# Stepwise mutation of a nanobody against a probable molybdenum cofactor guanylyltransferase

The target is a probable molybdenum cofactor guanylyltransferase from Weeksellaceae.

Target sequence: MKTYILSGGKSSRMGTDKGLVLLHQKPLVSYLIETLQNIAQEIKIIAHEPGYLNFNLPVIQDYYPEKGPLGGIFTALRDAKSDCLVISVDTPFISANHFIKMMEAHQENQLTLAFSDTKMYPLFGIYPHQIITQVEKSIQQNKLKLMDFLDGNSYQKVDFNFSMLEKMNINTFEELKTAEKILENGN

Starting nanobody, numbered sequentially like the target: DVQLVESGGGLVQAGGSLGLSCAASGTILSLGIVGWYRQAPGKQREMVATSFSGRYIYYADSAKGRFTISRDNAKNTVYLQMNSLKPEDTAVYYCNYERYSLDLGKTDYWGQGTQVTVSS

Computed backbone of the complex, before any changes:
Amino acid sequence: MKTYILSGGKSSRMGTDKGLVLLHQKPLVSYLIETLQNIAQEIKIIAHEPGYLNFNLPVIQDYYPEKGPLGGIFTALRDAKSDCLVISVDTPFISANHFIKMMEAHQENQLTLAFSDTKMYPLFGIYPHQIITQVEKSIQQNKLKLMDFLDGNSYQKVDFNFSMLEKMNINTFEELKTAEKILENGN
Amino acid sequence: DVQLVESGGGLVQAGGSLGLSCAASGTILSLGIVGWYRQAPGKQREMVATSFSGRYIYYADSAKGRFTISRDNAKNTVYLQMNSLKPEDTAVYYCNYERYSLDLGKTDYWGQGTQVTVSS
Repeated sequence: MKTYILSGGKSSRMGTDKGLVLLHQKPLVSYLIETLQNIAQEIKIIAHEPGYLNFNLPVIQDYYPEKGPLGGIFTALRDAKSDCLVISVDTPFISANHFIKMMEAHQENQLTLAFSDTKMYPLFGIYPHQIITQVEKSIQQNKLKLMDFLDGNSYQKVDFNFSMLEKMNINTFEELKTAEKILENGN
Repeated sequence: DVQLVESGGGLVQAGGSLGLSCAASGTILSLGIVGWYRQAPGKQREMVATSFSGRYIYYADSAKGRFTISRDNAKNTVYLQMNSLKPEDTAVYYCNYERYSLDLGKTDYWGQGTQVTVSS
């Protein structure tokens, strides 16, 4: 399945691209790339920071810049010309088995979204190409809230039991240190 | 304070070679992305080669197969070996260091540049 990694970009609170932050001397995005390289048909990165060129994967800039996650989803659908998996650098530790489960659950033309502990992870999902016109329309009308868009669409829910590390959205130095400790202990 | 100092520029004949170096102080290059950019007269600055922790390396298409980026962590220095030089490689070459931090954001440092001139 064609797979697109969405970067945090300049729209992040701290103005930093989280995917390029180091954890154990490795960029956060590299954890996703290493997990996906033996599973995904194609991997591309949707990003603006030139640092993503270092991973020997195609880097695509958003077609509509500064339009949040819907902008990234549109760019992925436009490039893929098919259903595609979208994954954010915000959850860099999603395991290979979870990606496989998502891909096995997917049916053609079906929006498929990950859930854990009743929480939706909309940037761990398979987006059907047939919604591309709806996504573009929402962007053009400046209706950029991803949850509002998803509320207007039917979707398949895939339930997971994410580990602490897998559900961790690292936003602070303290959370980064917590992730380091988990990795050191093999948990 | 971070300082980046380039050296090794100069005049070389087409087909020749040059080695550039960039010595860093006030930071540890392995904590970020270090690389070489160039700017020819009247052109926009362009990325030539970058290294992220020494493992993840990028080359622009114009540099692939001819240029090699490397580093010496003990000297806190990054190098660009340029072979098979062409007149089109004539530019000011800049060392760049970018670090991405959750608490400080993106920090970005540039050297003063070193002139490379390739004569036909």

However plausible they look, the structures and binding effects described here are computed and have not been measured.

## Step 1. Positions 57 and 106

Valine in place of Ile57 and aspartate in place of Lys106 give a large predicted loss against the starting design, which remains the template. Binder Ile57 only grazes target Asn54 and Asn56, whereas Lys106, in CDR3, lies against target Glu49 and forms a salt bridge with it. The variant cannot be placed reliably on the target. Aspartate would turn that attraction into repulsion, a likely cause, although the two mutations are not separated.

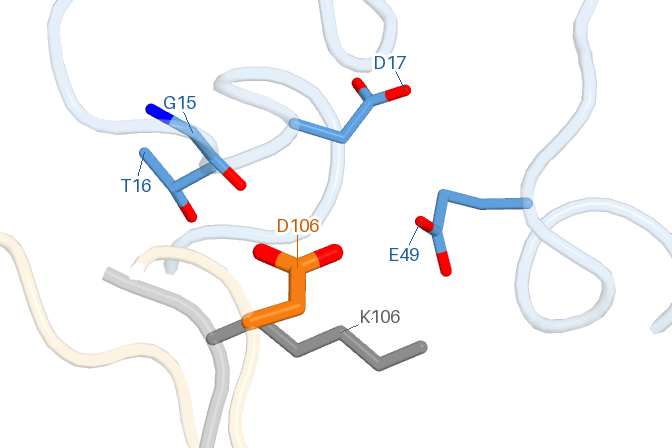
Aspartate at binder position 106, overlaid on the template's pose near target Asp17 and Glu49, with the old side chain gray, the new one orange and target residues blue. The close-ups each come from a single predicted structure, whose polar contacts are dashed; the description keeps to bonds found in a majority of the models.

## Step 2. Position 31

With tyrosine in place of Leu31, the nanobody is expected to be a stronger binder, and this variant becomes the template. The residue lies in CDR1, at the edge of the interface. Leucine and tyrosine alike only brush target Leu22, so the contacts do not explain the gain.

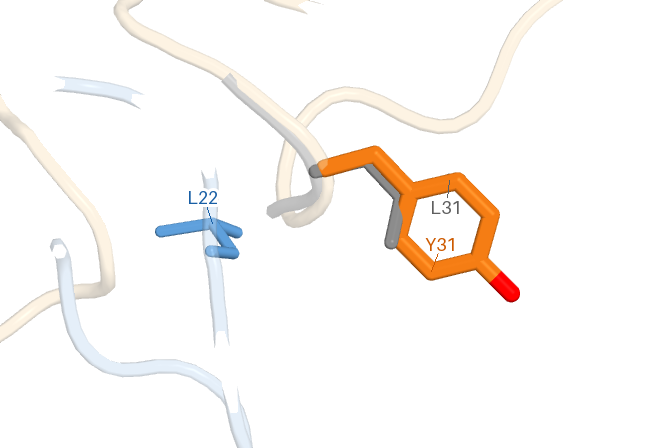
Tyrosine in place of binder Leu31, shown with target Leu22.

## Step 3. Positions 33, 56 and 102

Serine in place of Ile33, threonine in place of Tyr56 and threonine in place of Leu102 bring a large predicted loss and are dropped. In the template, binder Ile33 rests on target Gly51. Binder Tyr56 covers target Pro27, Ser30, Asn54 and Phe55 and hydrogen-bonds to Glu34, while binder Leu102 meets target Lys18, Val21, Asn171, Thr172 and Leu176. No dependable pose emerges for the variant. Smaller, polar side chains probably remove nonpolar packing from all three CDRs at once.

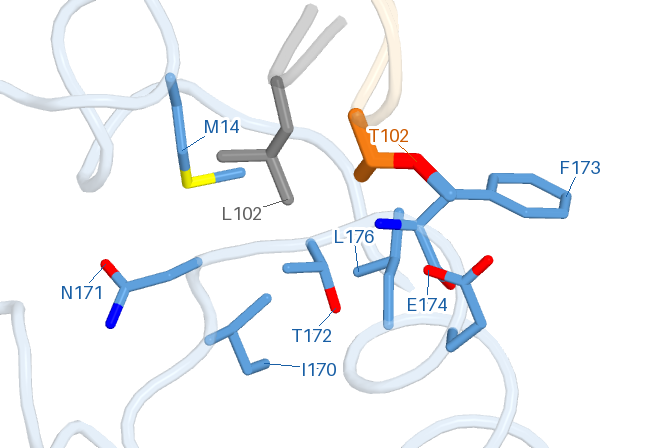
Threonine in place of binder Leu102, shown with target Asn171, Thr172 and Leu176.

## Step 4. Positions 51 and 52

Asparagine in place of both Ser51 and Phe52 is expected to make a much weaker binder, so the template stands. Binder Ser51 hardly reaches target Asn54, but the Phe52 ring in CDR2 sits among target Leu20, Leu22, Pro27, Asn54 and Phe55. The variant's position on the target is uncertain. A small amide is a poor match for this mostly hydrophobic patch, making position 52 the likelier cause, though the pair does not prove it.

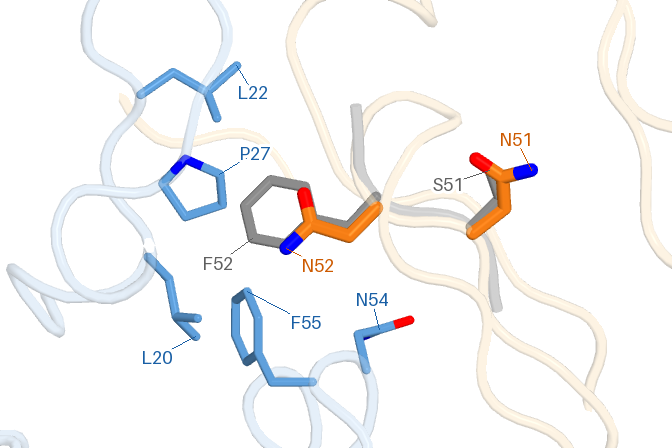
Asparagines at binder positions 51 and 52, overlaid on the template's pose near target Leu20, Leu22, Pro27, Asn54 and Phe55.

## Step 5. Positions 50, 100 and 102

Serine in place of Thr50, asparagine in place of Tyr100 and aspartate in place of Leu102 produce a large predicted loss, and none is kept. Binder Thr50 hydrogen-bonds to target Asn54. Binder Tyr100 lies against target Leu20, Val21 and Glu49 and also hydrogen-bonds to that glutamate. The variant has no trustworthy pose. Serine retains a hydroxyl, but asparagine lacks tyrosine's reach and flat surface, and aspartate would put a charge beside target Val21 and Leu176. Any of the three may contribute.

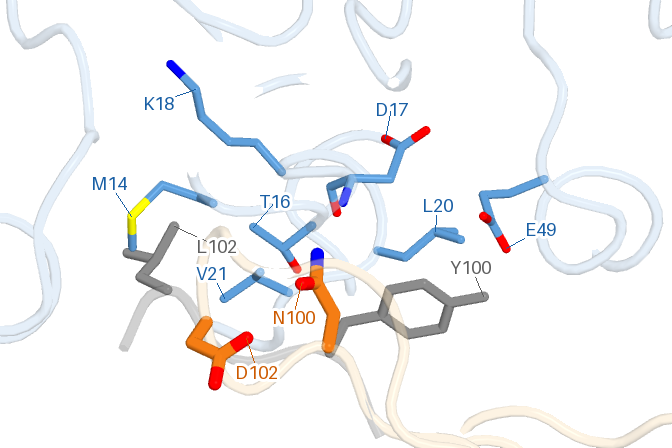
Asparagine at binder position 100 and aspartate at 102, overlaid on the template's pose near target Leu20, Val21 and Glu49.

## Step 6. Position 58

Asparagine in place of Tyr58 gives a predicted loss, leaving the template unchanged. The binder's tyrosine, in CDR2, presses against target Leu53 and Asn54, which the shorter asparagine scarcely reaches. The salt bridge from binder Arg55 to target Glu34 also disappears. This isolated mutation suggests that the broad tyrosine side chain supplies useful packing on the target helix.

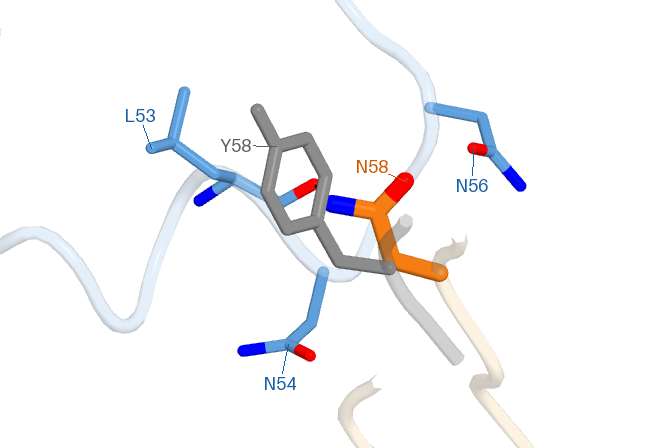
Asparagine in place of binder Tyr58, shown with target Leu53, Asn54 and Asn56.

## Step 7. Positions 58 and 106

The variant with phenylalanine in place of Tyr58 and leucine in place of Lys106 is expected to be a far weaker binder and is set aside. It yields no reliable pose. Phenylalanine could in principle still cover target Leu53 and Asn54, but leucine cannot form the salt bridge to target Glu49. As in step 1, removal of the positive charge accompanies the loss, although the missing tyrosine hydroxyl may also matter.

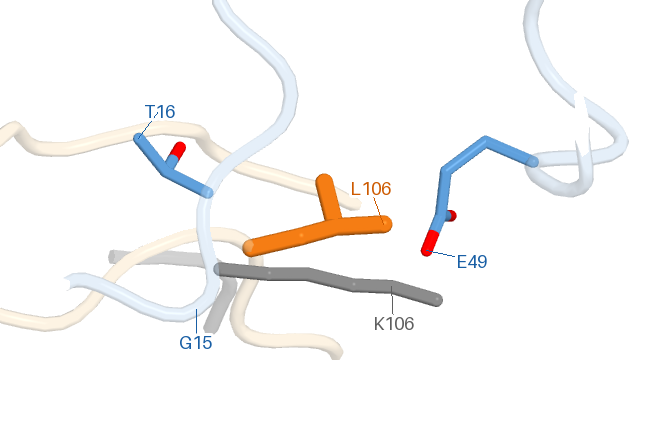
Leucine at binder position 106, overlaid on the template's pose near target Thr16 and Glu49.

## Step 8. Positions 50 and 102

A large predicted loss follows from valine in place of Thr50 and glycine in place of Leu102, and the template is retained. The variant's pose is unresolved. Valine has threonine's shape but no hydroxyl to offer target Asn54. Glycine removes the side chain that fits against target Val21 and Leu176, and may loosen CDR3 as well. The two effects cannot be told apart.

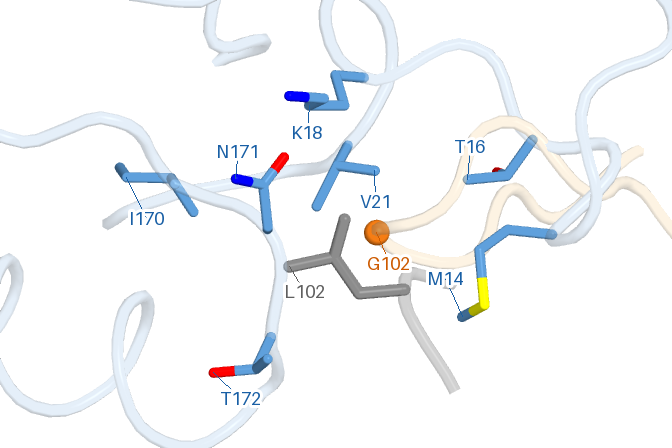
Glycine at binder position 102, overlaid on the template's pose near target Val21, Asn171 and Thr172.

## Step 9. Position 56

Phenylalanine in place of Tyr56 leaves predicted binding essentially unchanged, and the template keeps its tyrosine. The new ring still covers target Pro27, Ser30, Asn54 and Phe55. The hydrogen bond to target Glu34 goes with the hydroxyl, and binder Arg55 loses its salt bridge to the same residue. The ring therefore appears to matter more than these polar contacts.

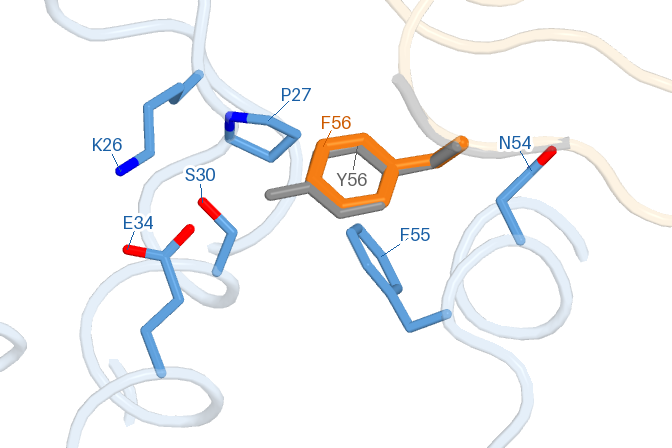
Phenylalanine in place of binder Tyr56, shown with target Pro27, Ser30, Glu34, Asn54 and Phe55.

## Step 10. Positions 58 and 102

Phenylalanine in place of Tyr58 together with tyrosine in place of Leu102 causes a large predicted loss, and neither is carried forward. No convincing pose is found. Tyrosine may be too bulky for the space that leucine fills between target Val21 and Asn171. However, the phenylalanine facing target Leu53 and Asn54 also features in the loss at step 7, so it cannot be assumed harmless.

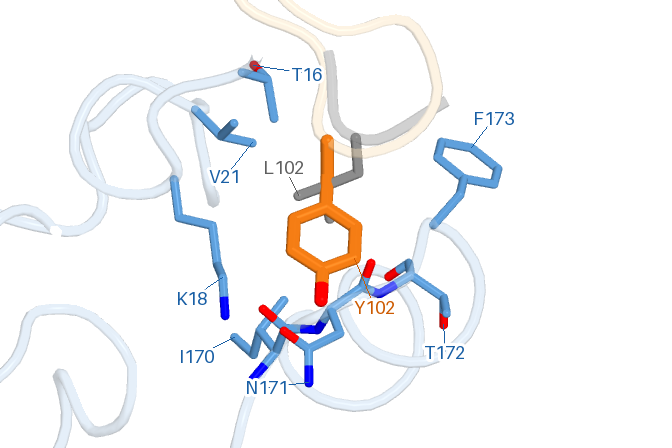
Tyrosine at binder position 102, overlaid on the template's pose near target Val21, Asn171 and Thr172.

## Step 11. Positions 33 and 98

Leucine in place of Ile33 and isoleucine in place of Glu98 give a predicted gain, and both enter the template. Binder residue 33 rests on target Gly51 before and after, and residue 98 has no steady target contact in either form. The differences lie elsewhere. Binder Thr50 adds a backbone hydrogen bond to target Asn54, and binder Ser53 now contacts target Leu22 and hydrogen-bonds to the backbone of Gln25. Binder Arg55 loses its salt bridge to target Glu34, and binder Ser101 its backbone hydrogen bond to target Thr16.

The pair may reseat the loops slightly. Removing Glu98, which in the starting design lies near target Glu49, could also ease repulsion, but neither mutation is tested alone.

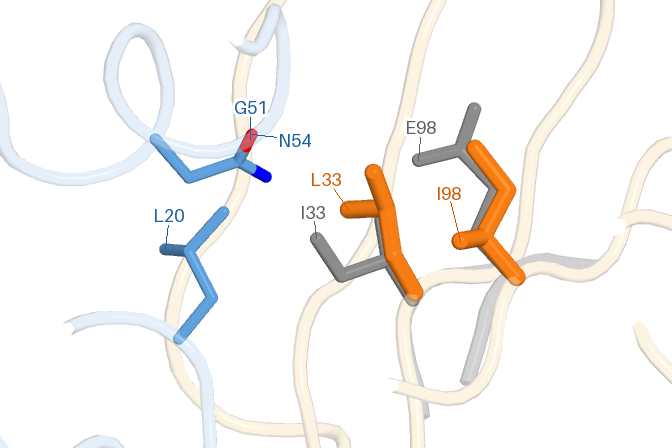
Leucine at binder position 33 and isoleucine at 98, shown with target Leu20, Gly51 and Asn54.

## Step 12. Positions 33, 50 and 51

Tyrosine in place of Leu33, methionine in place of Thr50 and aspartate in place of Ser51 are expected to make a much weaker binder, and the template stays. Binder Tyr33 reaches target Leu20 as well as Gly51. Met50 touches target Asn54 without threonine's hydrogen bonds, and Asp51, like serine, only skims it. Meanwhile, binder Phe52 loses contact with target Leu20 and Asn54, and binder Ser53 with target Leu22. The larger side chains plausibly crowd Phe52 out of its patch.

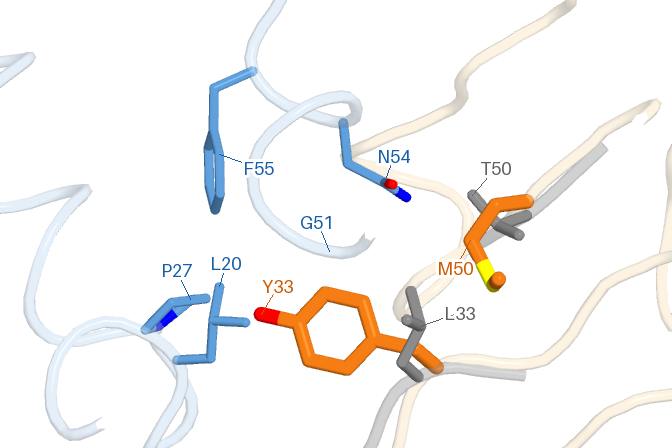
Tyrosine at binder position 33 and methionine at 50, shown with target Leu20, Gly51, Asn54 and Phe55.

## Step 13. Positions 57, 58 and 105

Threonine in place of Ile57, isoleucine in place of Tyr58 and isoleucine in place of Gly105 lead to a large predicted loss and are discarded. The variant cannot be positioned with confidence. Binder Ile57 and Gly105 have only glancing contacts, with target Asn54 and Thr16 respectively. Losing the tyrosine that covers target Leu53 and Asn54 fits step 6, though a branched residue at 105 could also strain CDR3.

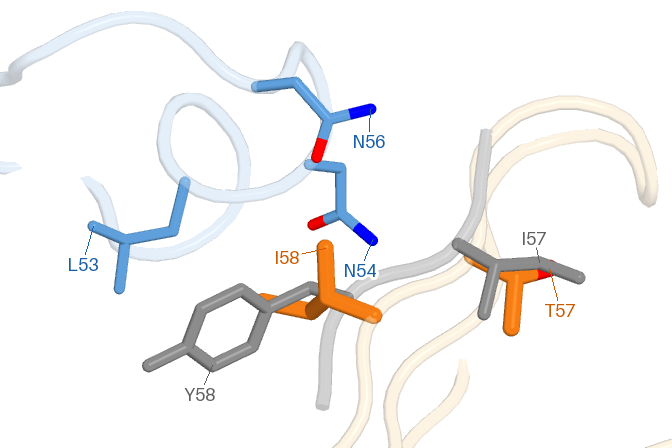
Threonine at binder position 57 and isoleucine at 58, overlaid on the template's pose near target Leu53, Asn54 and Asn56.

## Step 14. Positions 54, 55 and 56

With aspartate in place of Gly54, lysine in place of Arg55 and phenylalanine in place of Tyr56, the design is expected to be a stronger binder and becomes the template. Binder residue 54 has no lasting target contact either way. Binder Arg55 sits near the like-charged target Lys26, whereas Lys55 forms a salt bridge with target Glu34. Binder Phe56 stays on target Pro27 and Phe55 and reaches Ser30, giving up tyrosine's packing and backbone hydrogen bond with Asn54.

Elsewhere, binder Tyr58 gains a backbone hydrogen bond to target Asn54 as Thr50 loses its own. Binder Phe52 takes over target Gly51 from Leu33, and binder Ser53 leaves target Leu22. Since phenylalanine alone is neutral on the earlier template in step 9, better charge pairing is a plausible, though unisolated, source of the gain.

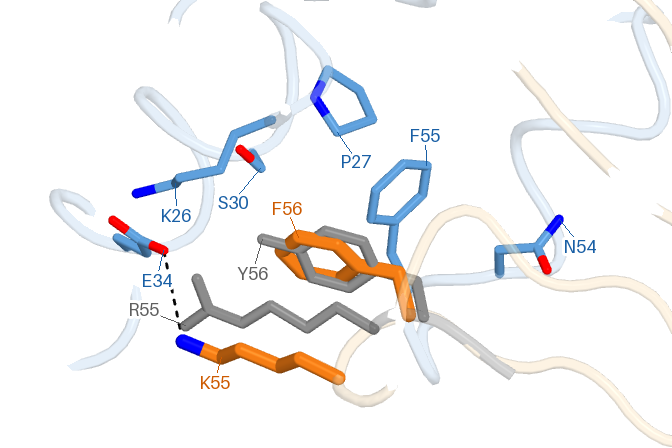
Lysine at binder position 55 and phenylalanine at 56, shown with target Lys26, Pro27, Ser30, Glu34 and Phe55.

## Step 15. Positions 102 and 105

Serine in place of Leu102 and aspartate in place of Gly105 result in a large predicted loss and are not adopted. Binder Ser102 contacts target Ile170 and Asn171 and hydrogen-bonds to the backbone of Thr172, but gives up leucine's packing with Val21 and Leu176. Binder Asp105 settles against target Met14, which glycine only brushes, and binder Asp103 against target Thr172. These new contacts apparently cannot replace the hydrophobic ones, although the added charge may carry its own cost.

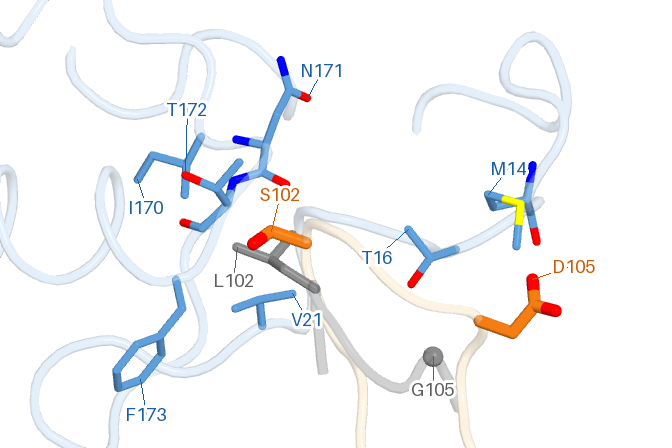
Serine at binder position 102 and aspartate at 105, shown with target Met14, Val21, Ile170, Asn171 and Thr172.

## Step 16. Position 52

Methionine in place of Phe52 is expected to make a weaker binder, so phenylalanine stays. Methionine still reaches target Leu20, Leu22 and Pro27 but loses Gly51, Asn54 and Phe55. Binder Leu33 picks up target Gly51 and binder Phe56 picks up target Asn54, without offsetting the loss. Hydrophobicity alone seems insufficient, since a rigid ring spans the patch more fully than a slender, flexible chain.

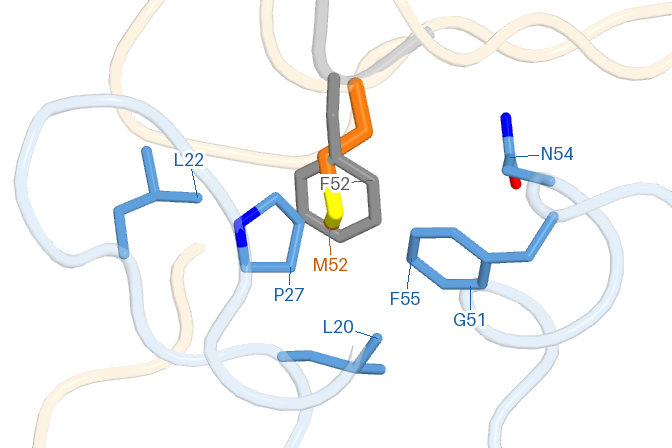
Methionine in place of binder Phe52, shown with target Leu20, Leu22, Pro27, Gly51, Asn54 and Phe55.

## The resulting design

The best design is the template from step 14, which shows a large predicted gain over the start and has a confidently modelled interface. It carries Tyr31, Leu33, Asp54, Lys55, Phe56 and Ile98.

Final sequence: DVQLVESGGGLVQAGGSLGLSCAASGTILSYGLVGWYRQAPGKQREMVATSFSDKFIYYADSAKGRFTISRDNAKNTVYLQMNSLKPEDTAVYYCNYIRYSLDLGKTDYWGQGTQVTVSS

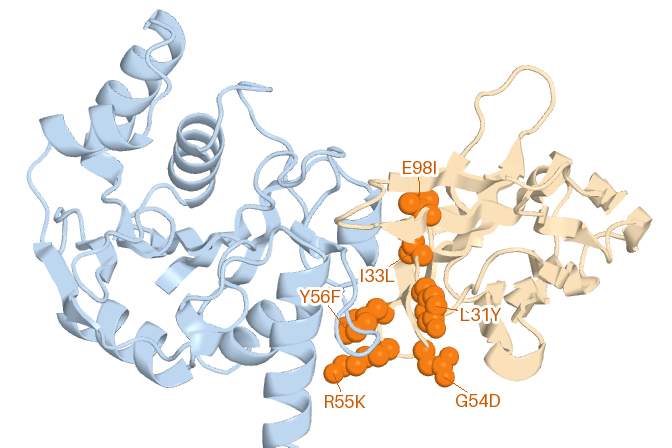
The whole final complex, with the target pale blue, the binder pale orange and side chains that differ from the start as orange spheres.

## What the predictions favor

The predictions favor an aromatic CDR2. Binder Phe52 fills the patch around target Leu20, Leu22, Pro27 and Phe55, and either phenylalanine or tyrosine at 56 covers target Pro27 and Ser30. Binder Tyr58 lies on target Leu53 and Asn54, with framework Met47 also touching Leu53. Single mutations support these three ring positions most directly.

The remaining preferences rest on combined mutations. They are a small hydrogen-bonding threonine at binder position 50 for target Asn54, tyrosine at 100 for target Leu20, Val21 and Glu49, and a medium-sized aliphatic leucine at 102 for target Val21 and Leu176. Lysines at binder positions 55 and 106 complement target Glu34 and Glu49.

The predictions disfavor small polar residues at the packing positions, added bulk around binder Phe52, and removal of the positive charge facing target Glu49. Every predicted gain leaves binder Thr50, Phe52, Tyr58, Tyr100, Leu102 and Lys106 intact and comes from changes around them.